Tuning a nanobody against an XRE-family helix-turn-helix domain

The chemical problem at this site is that greasy and polar groups sit side by side. A binder has to cover leucine, proline and aromatic side chains while also accommodating charged residues and the exposed backbone of two loops. The target is an XRE-family DNA-binding transcriptional regulator from Acidaminococcaceae, and the binder is a nanobody. Every structure and binding outcome here is computed, with nothing measured.

Target sequence: MSETKSFQEKCRRLGAKIKYYRTIGGMNQTVLANKLGISYQYLSRIECGKQSPSFPLLVALAEELHVDMAELVSERDSRRF

Starting nanobody: QVQLQESGGGLVQAGGSLRLSCAASRSLRGNALMNWYRQPPGMQRELVATITGGDRTYYADSVKGRFTISRDRARNTVYLQMNSLKPEDTGVYYCNAIEIDEESGAFYYYWGQGTQVTVSS

Predicted starting complex, target first:
Amino acid sequence: MSETKSFQEKCRRLGAKIKYYRTIGGMNQTVLANKLGISYQYLSRIECGKQSPSFPLLVALAEELHVDMAELVSERDSRRF
Amino acid sequence: QVQLQESGGGLVQAGGSLRLSCAASRSLRGNALMNWYRQPPGMQRELVATITGGDRTYYADSVKGRFTISRDRARNTVYLQMNSLKPEDTGVYYCNAIEIDEESGAFYYYWGQGTQVTVSS
């Protein structure tokens, strides 16, 4: 697997977890995007794995989603409870 | 392209307070994250506090309840109010800004030169 493909896969996994925890928490993209100070389109690209967040933005995401950072960056599935 | 200048560091006794300021040379984009990092002696730089473009604030566990980040958009300035200072808070404090070009997805990182904070027991 190339370095680029591994990075793309990590971005897709992270984005999927962000979307998962946002959705089960009942928060729409616009609300979360406003808290972060970004557009919903930019957040959507993050959730689709087409854009990686900066580290401080990832910290903000974890806090707003009420999820440990370790859970967001984990390679295991987000199935819980 | 953006210069960040920290001020307000110094020597203070444990239990004291300091207020750091970080002035930007121009207005930043509305999506900009403003951050404070610190580097303790002989250690790696660590994130201390973040304020998002939406004015949400986040803190490292080690400083929660003692430090407050805030911003004055009219003055292009971000502050770090540091209360109940401890010797372990000693280090060089750096201001950091991250602007996002949402069209391209590019990040633009700006760093200040740092200001020394020394907390004596």

Numbering runs sequentially along each chain, without an antibody scheme. Every substitution is made in the current lead, the best binder design so far, and judged against it.

With alanine 106 to threonine installed, the nanobody is predicted to be a superior binder. Neither residue makes a lasting contact with the target from this CDR3 position, so the contacts do not explain the gain. Thr106 is carried forward.

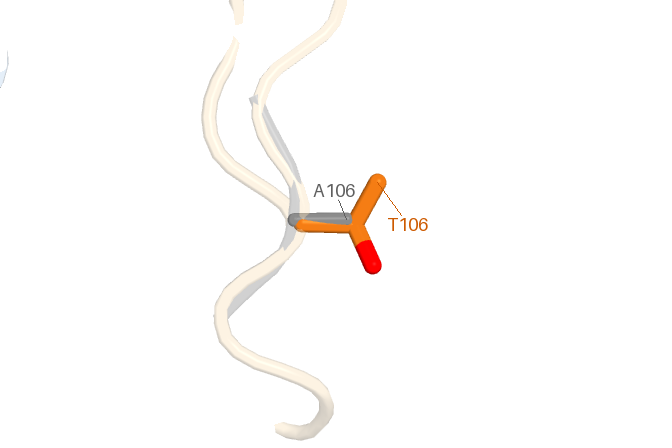
Alanine 106 to threonine, with the old side chain gray and the new one orange; target residues are blue in the close-ups, but none is near enough to appear here. Each close-up shows one of several predicted models, with close polar atoms joined by dashes; the text counts only contacts that most of the models share.

Glycine 54 to methionine seems to hurt predicted binding badly. In CDR2, Gly54 skims target residues Asn34 to Gly37, whereas the methionine design yields no reliable bound structure. A long side chain may be hard to fit so near the end of that target helix.

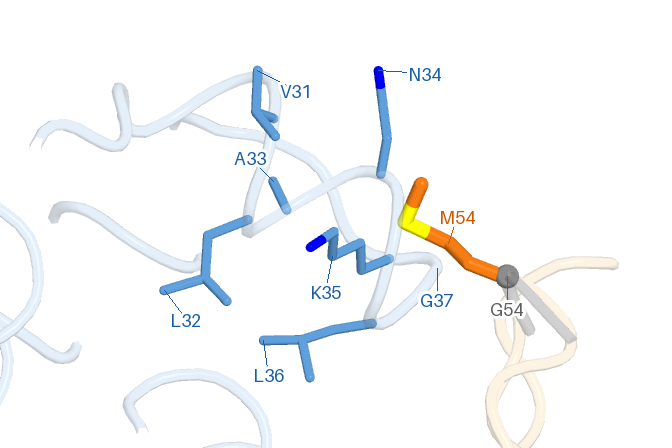
Glycine 54 to methionine, laid onto the earlier design's pose, beside target residues Val31 to Gly37.

Relative to the current lead, isoleucine 100 to leucine greatly weakens the modelled association. Ile100 in CDR3 rests against target Tyr42, and with leucine no dependable binding arrangement emerges. The two are isomers, so the position of the branch presumably matters, for either the fit or the loop's shape.

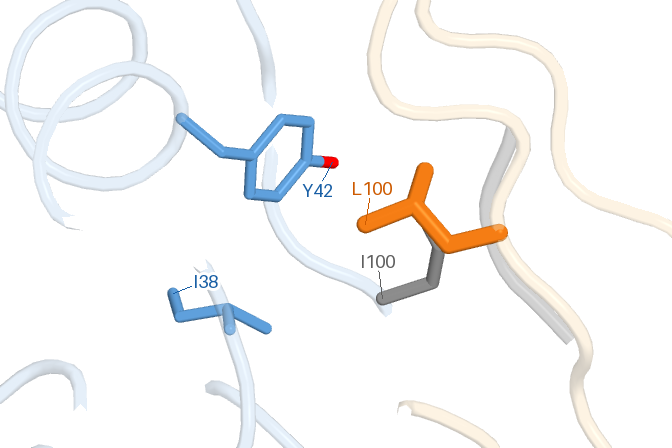
Isoleucine 100 to leucine, with target Ile38 and Tyr42.

Changing leucine 33 to isoleucine should give a much inferior binder, by the prediction. Both side chains reach target Leu57 from CDR1, but nearby binder Asn31 loses contact with target Ile38. Branching closer to the backbone may shift CDR1.

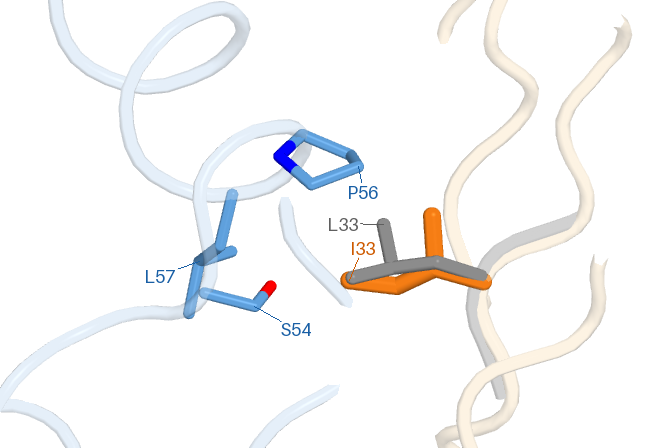
Leucine 33 to isoleucine, with target Ser54, Pro56 and Leu57.

Glycine 53 to glutamine looks very harmful to computed binding. Gly53 in CDR2 lies lightly against target Leu36 and Gly37, and the glutamine design has no convincing placement on the target. There may be little room for a side chain, or the turn may need glycine's backbone freedom.

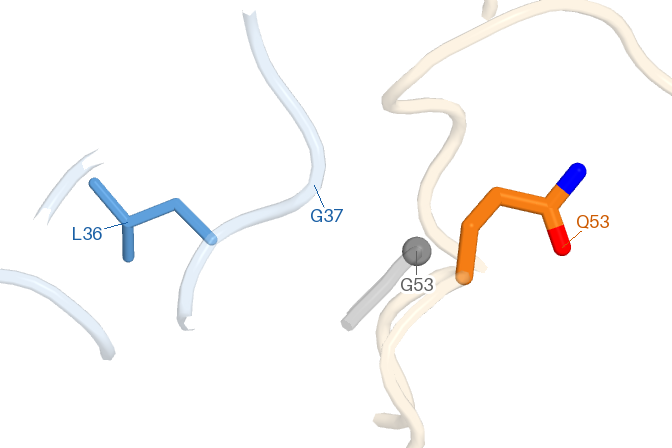
Glycine 53 to glutamine, laid onto the earlier design's pose, with target Leu36 and Gly37.

Against the current lead, phenylalanine 107 to glutamate greatly strengthens the predicted association. The CDR3 phenylalanine lies against target Pro53 and Ser54, and glutamate trades that contact for a hydrogen bond to the Ser54 backbone. Ser54 comes just before a helix, where free backbone NH groups often welcome a carboxylate, which plausibly explains the gain. Glu107 joins the lead.

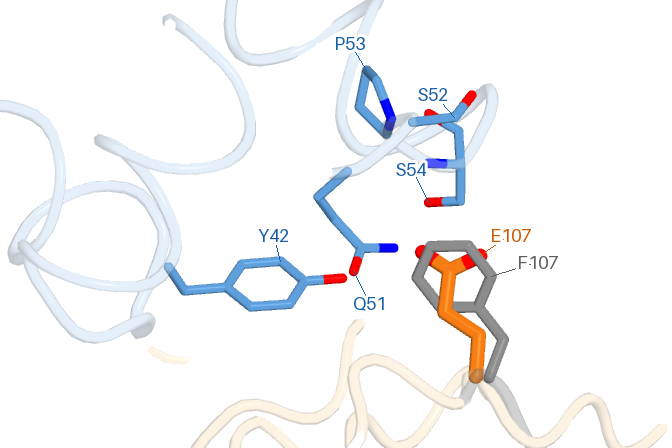
Phenylalanine 107 to glutamate, with target Tyr42 and Gln51 to Ser54.

With glycine 54 to alanine, the nanobody is expected to be a roughly equivalent binder. The new methyl group meets target Lys35, where glycine only grazes the surface. A small side chain apparently fits but earns nothing, and the lead keeps Gly54.

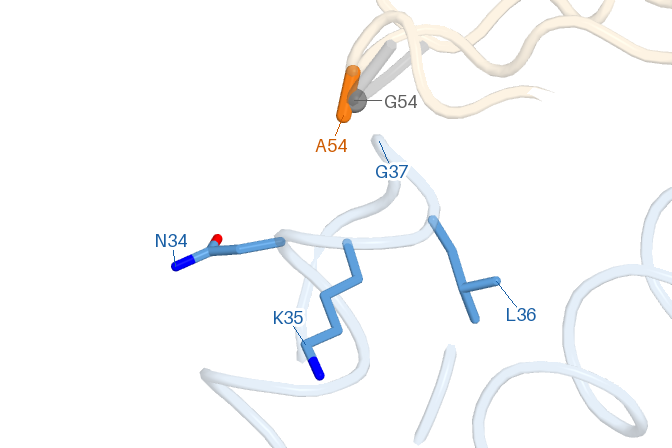
Glycine 54 to alanine, with target Asn34, Lys35, Leu36 and Gly37.

Glycine 54 to arginine plus tyrosine 109 to phenylalanine seems to hurt modelled binding. Arg54 settles against target Asn34 and Gly37, and Phe109 in CDR3 makes fuller contact with target Ser54. Binder Lys64 also pairs with target Glu63. However, binder Thr52 and Glu107 lose their hydrogen bonds to the backbone of target Lys35 and Ser54, respectively. Those losses may outweigh the additions, though neither substitution can be singled out.

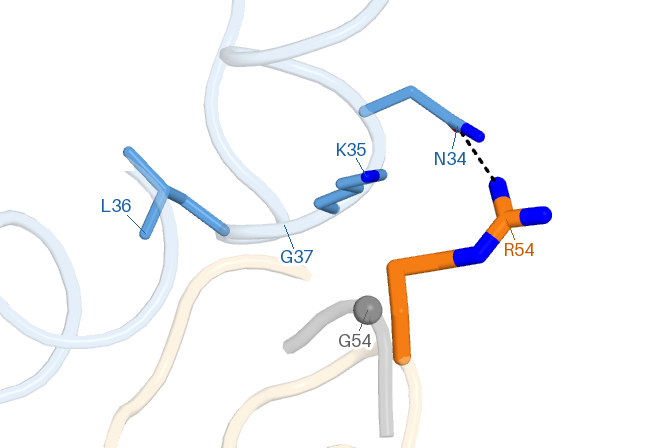
Glycine 54 to arginine, with target Asn34 to Gly37.

Compared with the current lead, threonine 52 to leucine with glutamate 102 to glutamine sharply weakens the computed association. Leu52 in CDR2 keeps contact with target Leu36 and reaches Ala60, but gives up the hydrogen bond to the Lys35 backbone. Gln102 in CDR3 retains most of glutamate's contacts, except the hydrogen bond to the target Ser39 side chain. Binder Glu107 also switches from target Ser54 to Tyr42. Either substitution could be responsible.

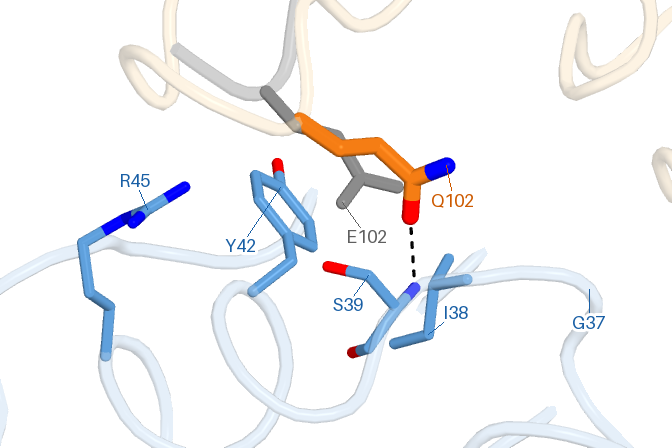
Glutamate 102 to glutamine, with target Gly37, Ile38, Ser39, Tyr42 and Arg45.

With glycine 53 to phenylalanine installed, the prediction is a far inferior binder. In the current lead, Gly53 forms a backbone-to-backbone hydrogen bond with target Leu36. Phe53 loses it and only brushes target Gly37. Binder Thr52 also releases the target Lys35 backbone, and new contacts from binder Asn31 to target Ser39 and Tyr42 do not compensate. This again suggests that the close approach needs glycine.

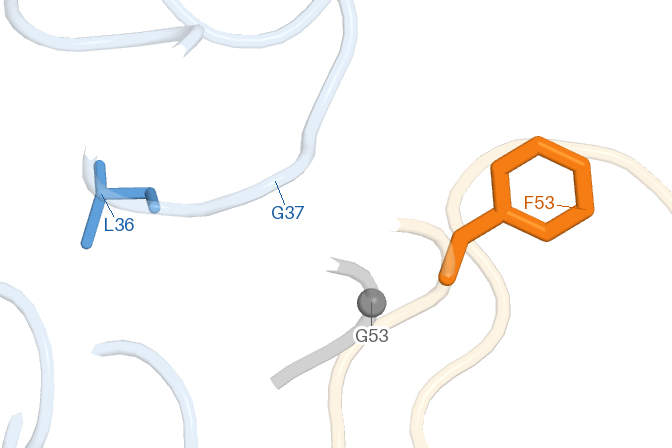
Glycine 53 to phenylalanine, with target Leu36 and Gly37.

Glycine 53 to asparagine together with tyrosine 109 to aspartate appears very damaging to predicted binding. The lead has the Gly53 backbone bond to target Leu36 and a faint Tyr109 contact with target Ser54, while this design finds no trustworthy bound structure. That fits the other results at position 53, but Asp109 may contribute too.

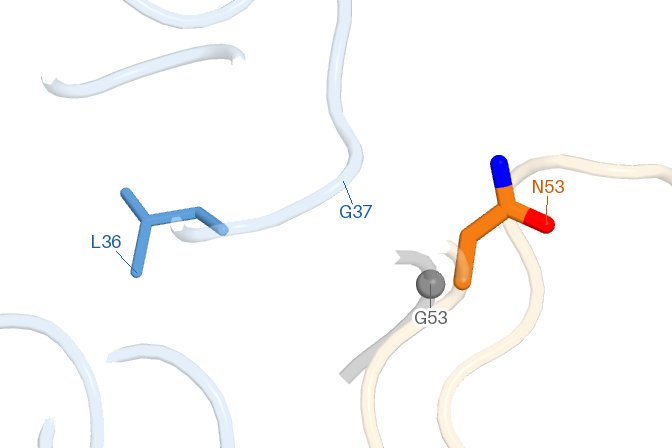
Glycine 53 to asparagine, with target Leu36 and Gly37.

Relative to the current lead, glutamate 102 to asparagine greatly weakens the expected association. Glu102 lies along target Ile38, Ser39 and Tyr42, hydrogen bonds to both the side chain and backbone of Ser39, and bonds to target Arg45 through its own backbone. Asn102 keeps only a simple contact with Ser39, and binder Glu107 again leaves target Ser54 for Tyr42. A shorter, neutral side chain probably cannot hold this network together.

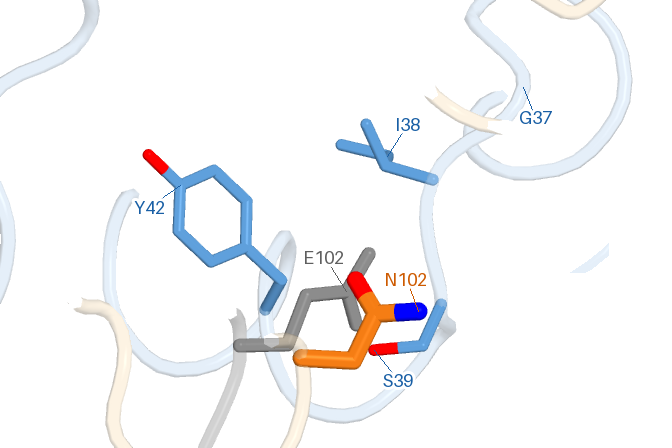
Glutamate 102 to asparagine, with target Gly37, Ile38, Ser39 and Tyr42.

With glutamate 102 to aspartate, the model gives a much inferior binder. Asp102 keeps the charge and the hydrogen bonds to the target Ser39 side chain and Arg45. It loses the bond to the Ser39 backbone and the snug fit along target Ile38, Ser39 and Tyr42. Charge alone seems insufficient without glutamate's extra methylene of reach.

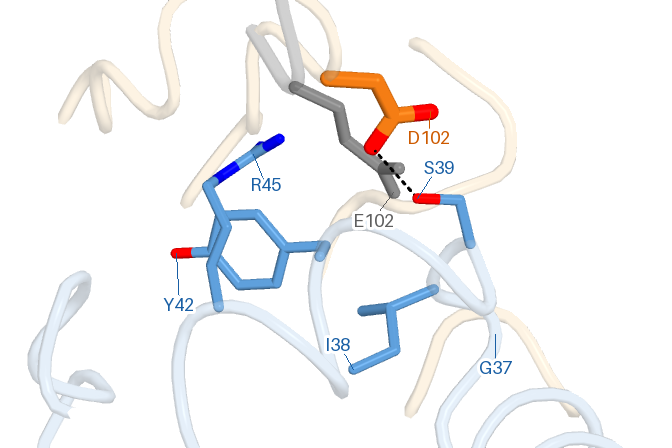
Glutamate 102 to aspartate, with target Gly37, Ile38, Ser39, Tyr42 and Arg45.

Threonine 50 to valine plus threonine 52 to valine seems to help computed binding. Each CDR2 substitution swaps a hydroxyl for a methyl at nearly constant size. Val50 sits firmly against target Pro56, which threonine hardly reaches. Val52 stays on target Leu36 but drops the hydrogen bond to the Lys35 backbone, and binder Lys64 gains a salt bridge with target Glu63. A better nonpolar match is a plausible reason, although the credit cannot be divided. Both valines enter the lead.

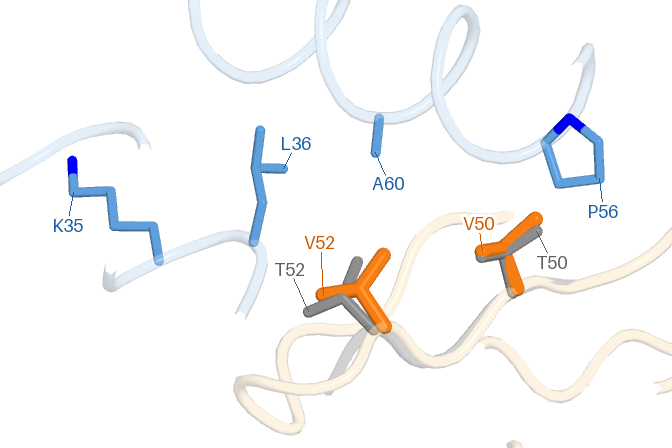
Threonine 50 to valine and threonine 52 to valine, with target Lys35, Leu36, Pro56 and Ala60.

Against this updated lead, glycine 54 to leucine with glycine 105 to arginine severely weakens the predicted association. Leu54 finds no lasting partner. In CDR3, Gly105 bonds through its backbone to target Gln51, whereas Arg105 loses that bond and puts a positive charge beside target Arg45. The bond from binder Gly53 to target Leu36 and the salt bridge from binder Arg56 to target Glu64 also vanish. Crowding and repulsion could both contribute.

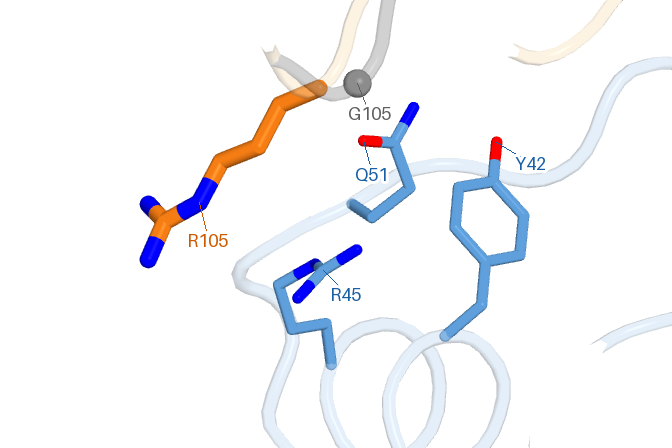
Glycine 105 to arginine, with target Tyr42, Arg45 and Gln51.

With glycine 54 to arginine and glycine 105 to asparagine installed, the nanobody is again expected to be a far inferior binder. Arg54 makes no steady contact, and Asn105 exchanges the bond to target Gln51 for one to Arg45. Binder Gly53 loses its bond to target Leu36, and binder Glu102 comes off target Ile38. Since asparagine is neutral, repulsion at position 105 cannot explain both results. Bulk at position 54 and loss of Gly105 remain shared suspects.

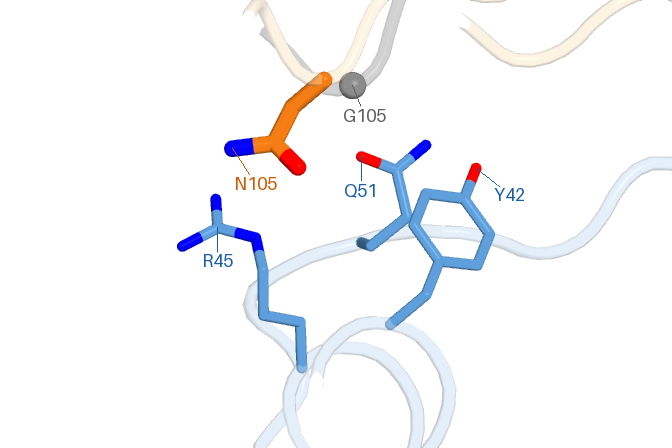
Glycine 105 to asparagine, with target Tyr42, Arg45 and Gln51.

Valine 50 to isoleucine looks about neutral for modelled binding. Ile50 keeps target Pro56 and extends to Val59, but the binder's framework Leu47 loses Val59, and the salt bridge from binder Lys64 to target Glu63 disappears. The gain and losses may cancel, and Val50 stays.

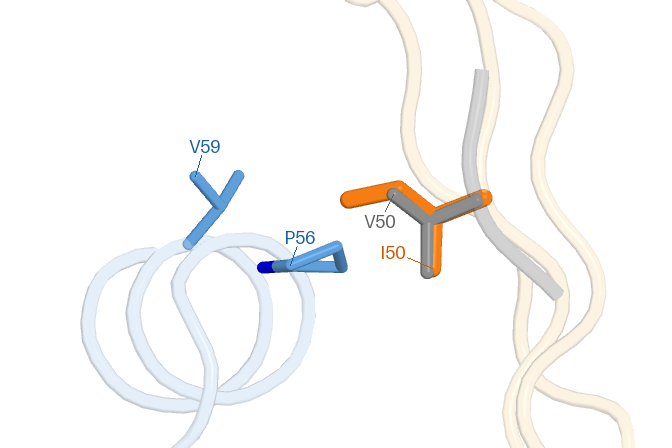
Valine 50 to isoleucine, with target Pro56 and Val59.

Relative to the current lead, asparagine 31 to arginine weakens the computed association. Asn31 in CDR1 grazes target Gly37 and Ile38, while arginine grazes only Gly37. Binder Gly53 also loses its backbone bond to target Leu36, so the larger residue may disturb neighbouring CDR2.

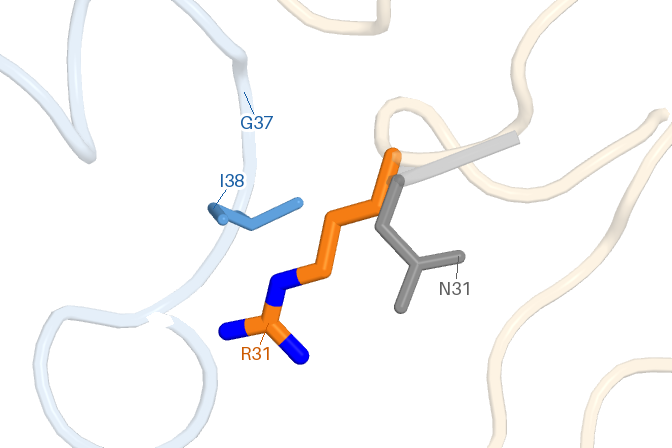
Asparagine 31 to arginine, with target Gly37 and Ile38.

With glutamate 103 to asparagine, the prediction is an essentially equivalent binder. Glu103 in CDR3 has only a glancing contact with target Arg45, and asparagine has no steady one. This charge apparently contributes little, and the lead is unchanged.

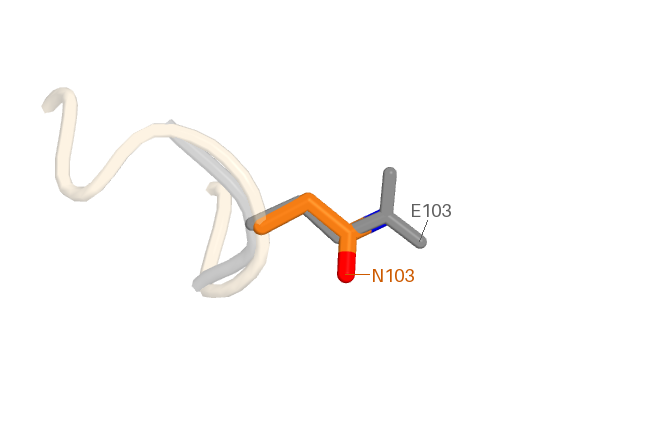
Glutamate 103 to asparagine, with no target residue near enough to be drawn.

The best design overall carries Val50, Val52, Thr106 and Glu107. It has a confidently modelled interface and is predicted to bind far better than the starting nanobody.

Final nanobody: QVQLQESGGGLVQAGGSLRLSCAASRSLRGNALMNWYRQPPGMQRELVAVIVGGDRTYYADSVKGRFTISRDRARNTVYLQMNSLKPEDTGVYYCNAIEIDEESGTEYYYWGQGTQVTVSS

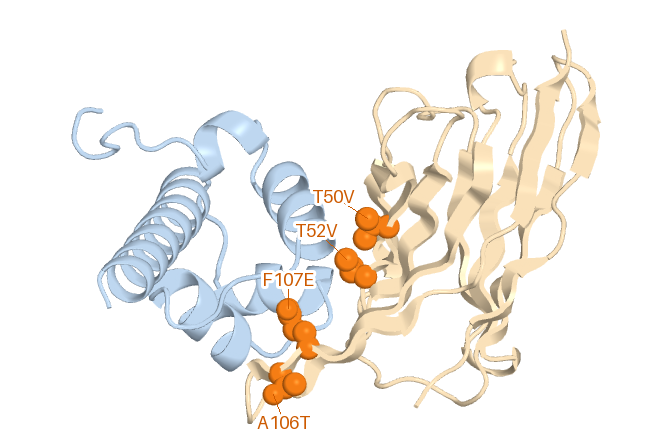
The final complex, with the target pale blue, the binder pale orange and side chains that differ from the start as orange spheres.

The predictions favor a closely fitted nonpolar core. Binder Leu33, Asn35, Leu47, Val50 and Ile98 gather around target Pro56, Val52 covers target Leu36, and Ile100 meets target Tyr42. Shape matters as well as greasiness: position 50 accepts valine or isoleucine, but swapping isomers at 33 or 100 is strongly disfavored.

Around that core, they favor glutamate at binder position 102 for target Ser39 and at 107 for the target Ser54 backbone. Binder Arg56, Tyr58 and Lys64 engage target Glu63 and Glu64, though none is tested by substitution. Thr106 is preferred to alanine for reasons the contacts leave open.

Where backbone meets the target, the predictions favor staying small: glycine at binder position 53, glycine or alanine at 54, and probably glycine at 105, which is only changed alongside 54. The things to avoid are bulk at those positions, arginine at 31, and a shorter side chain at 102.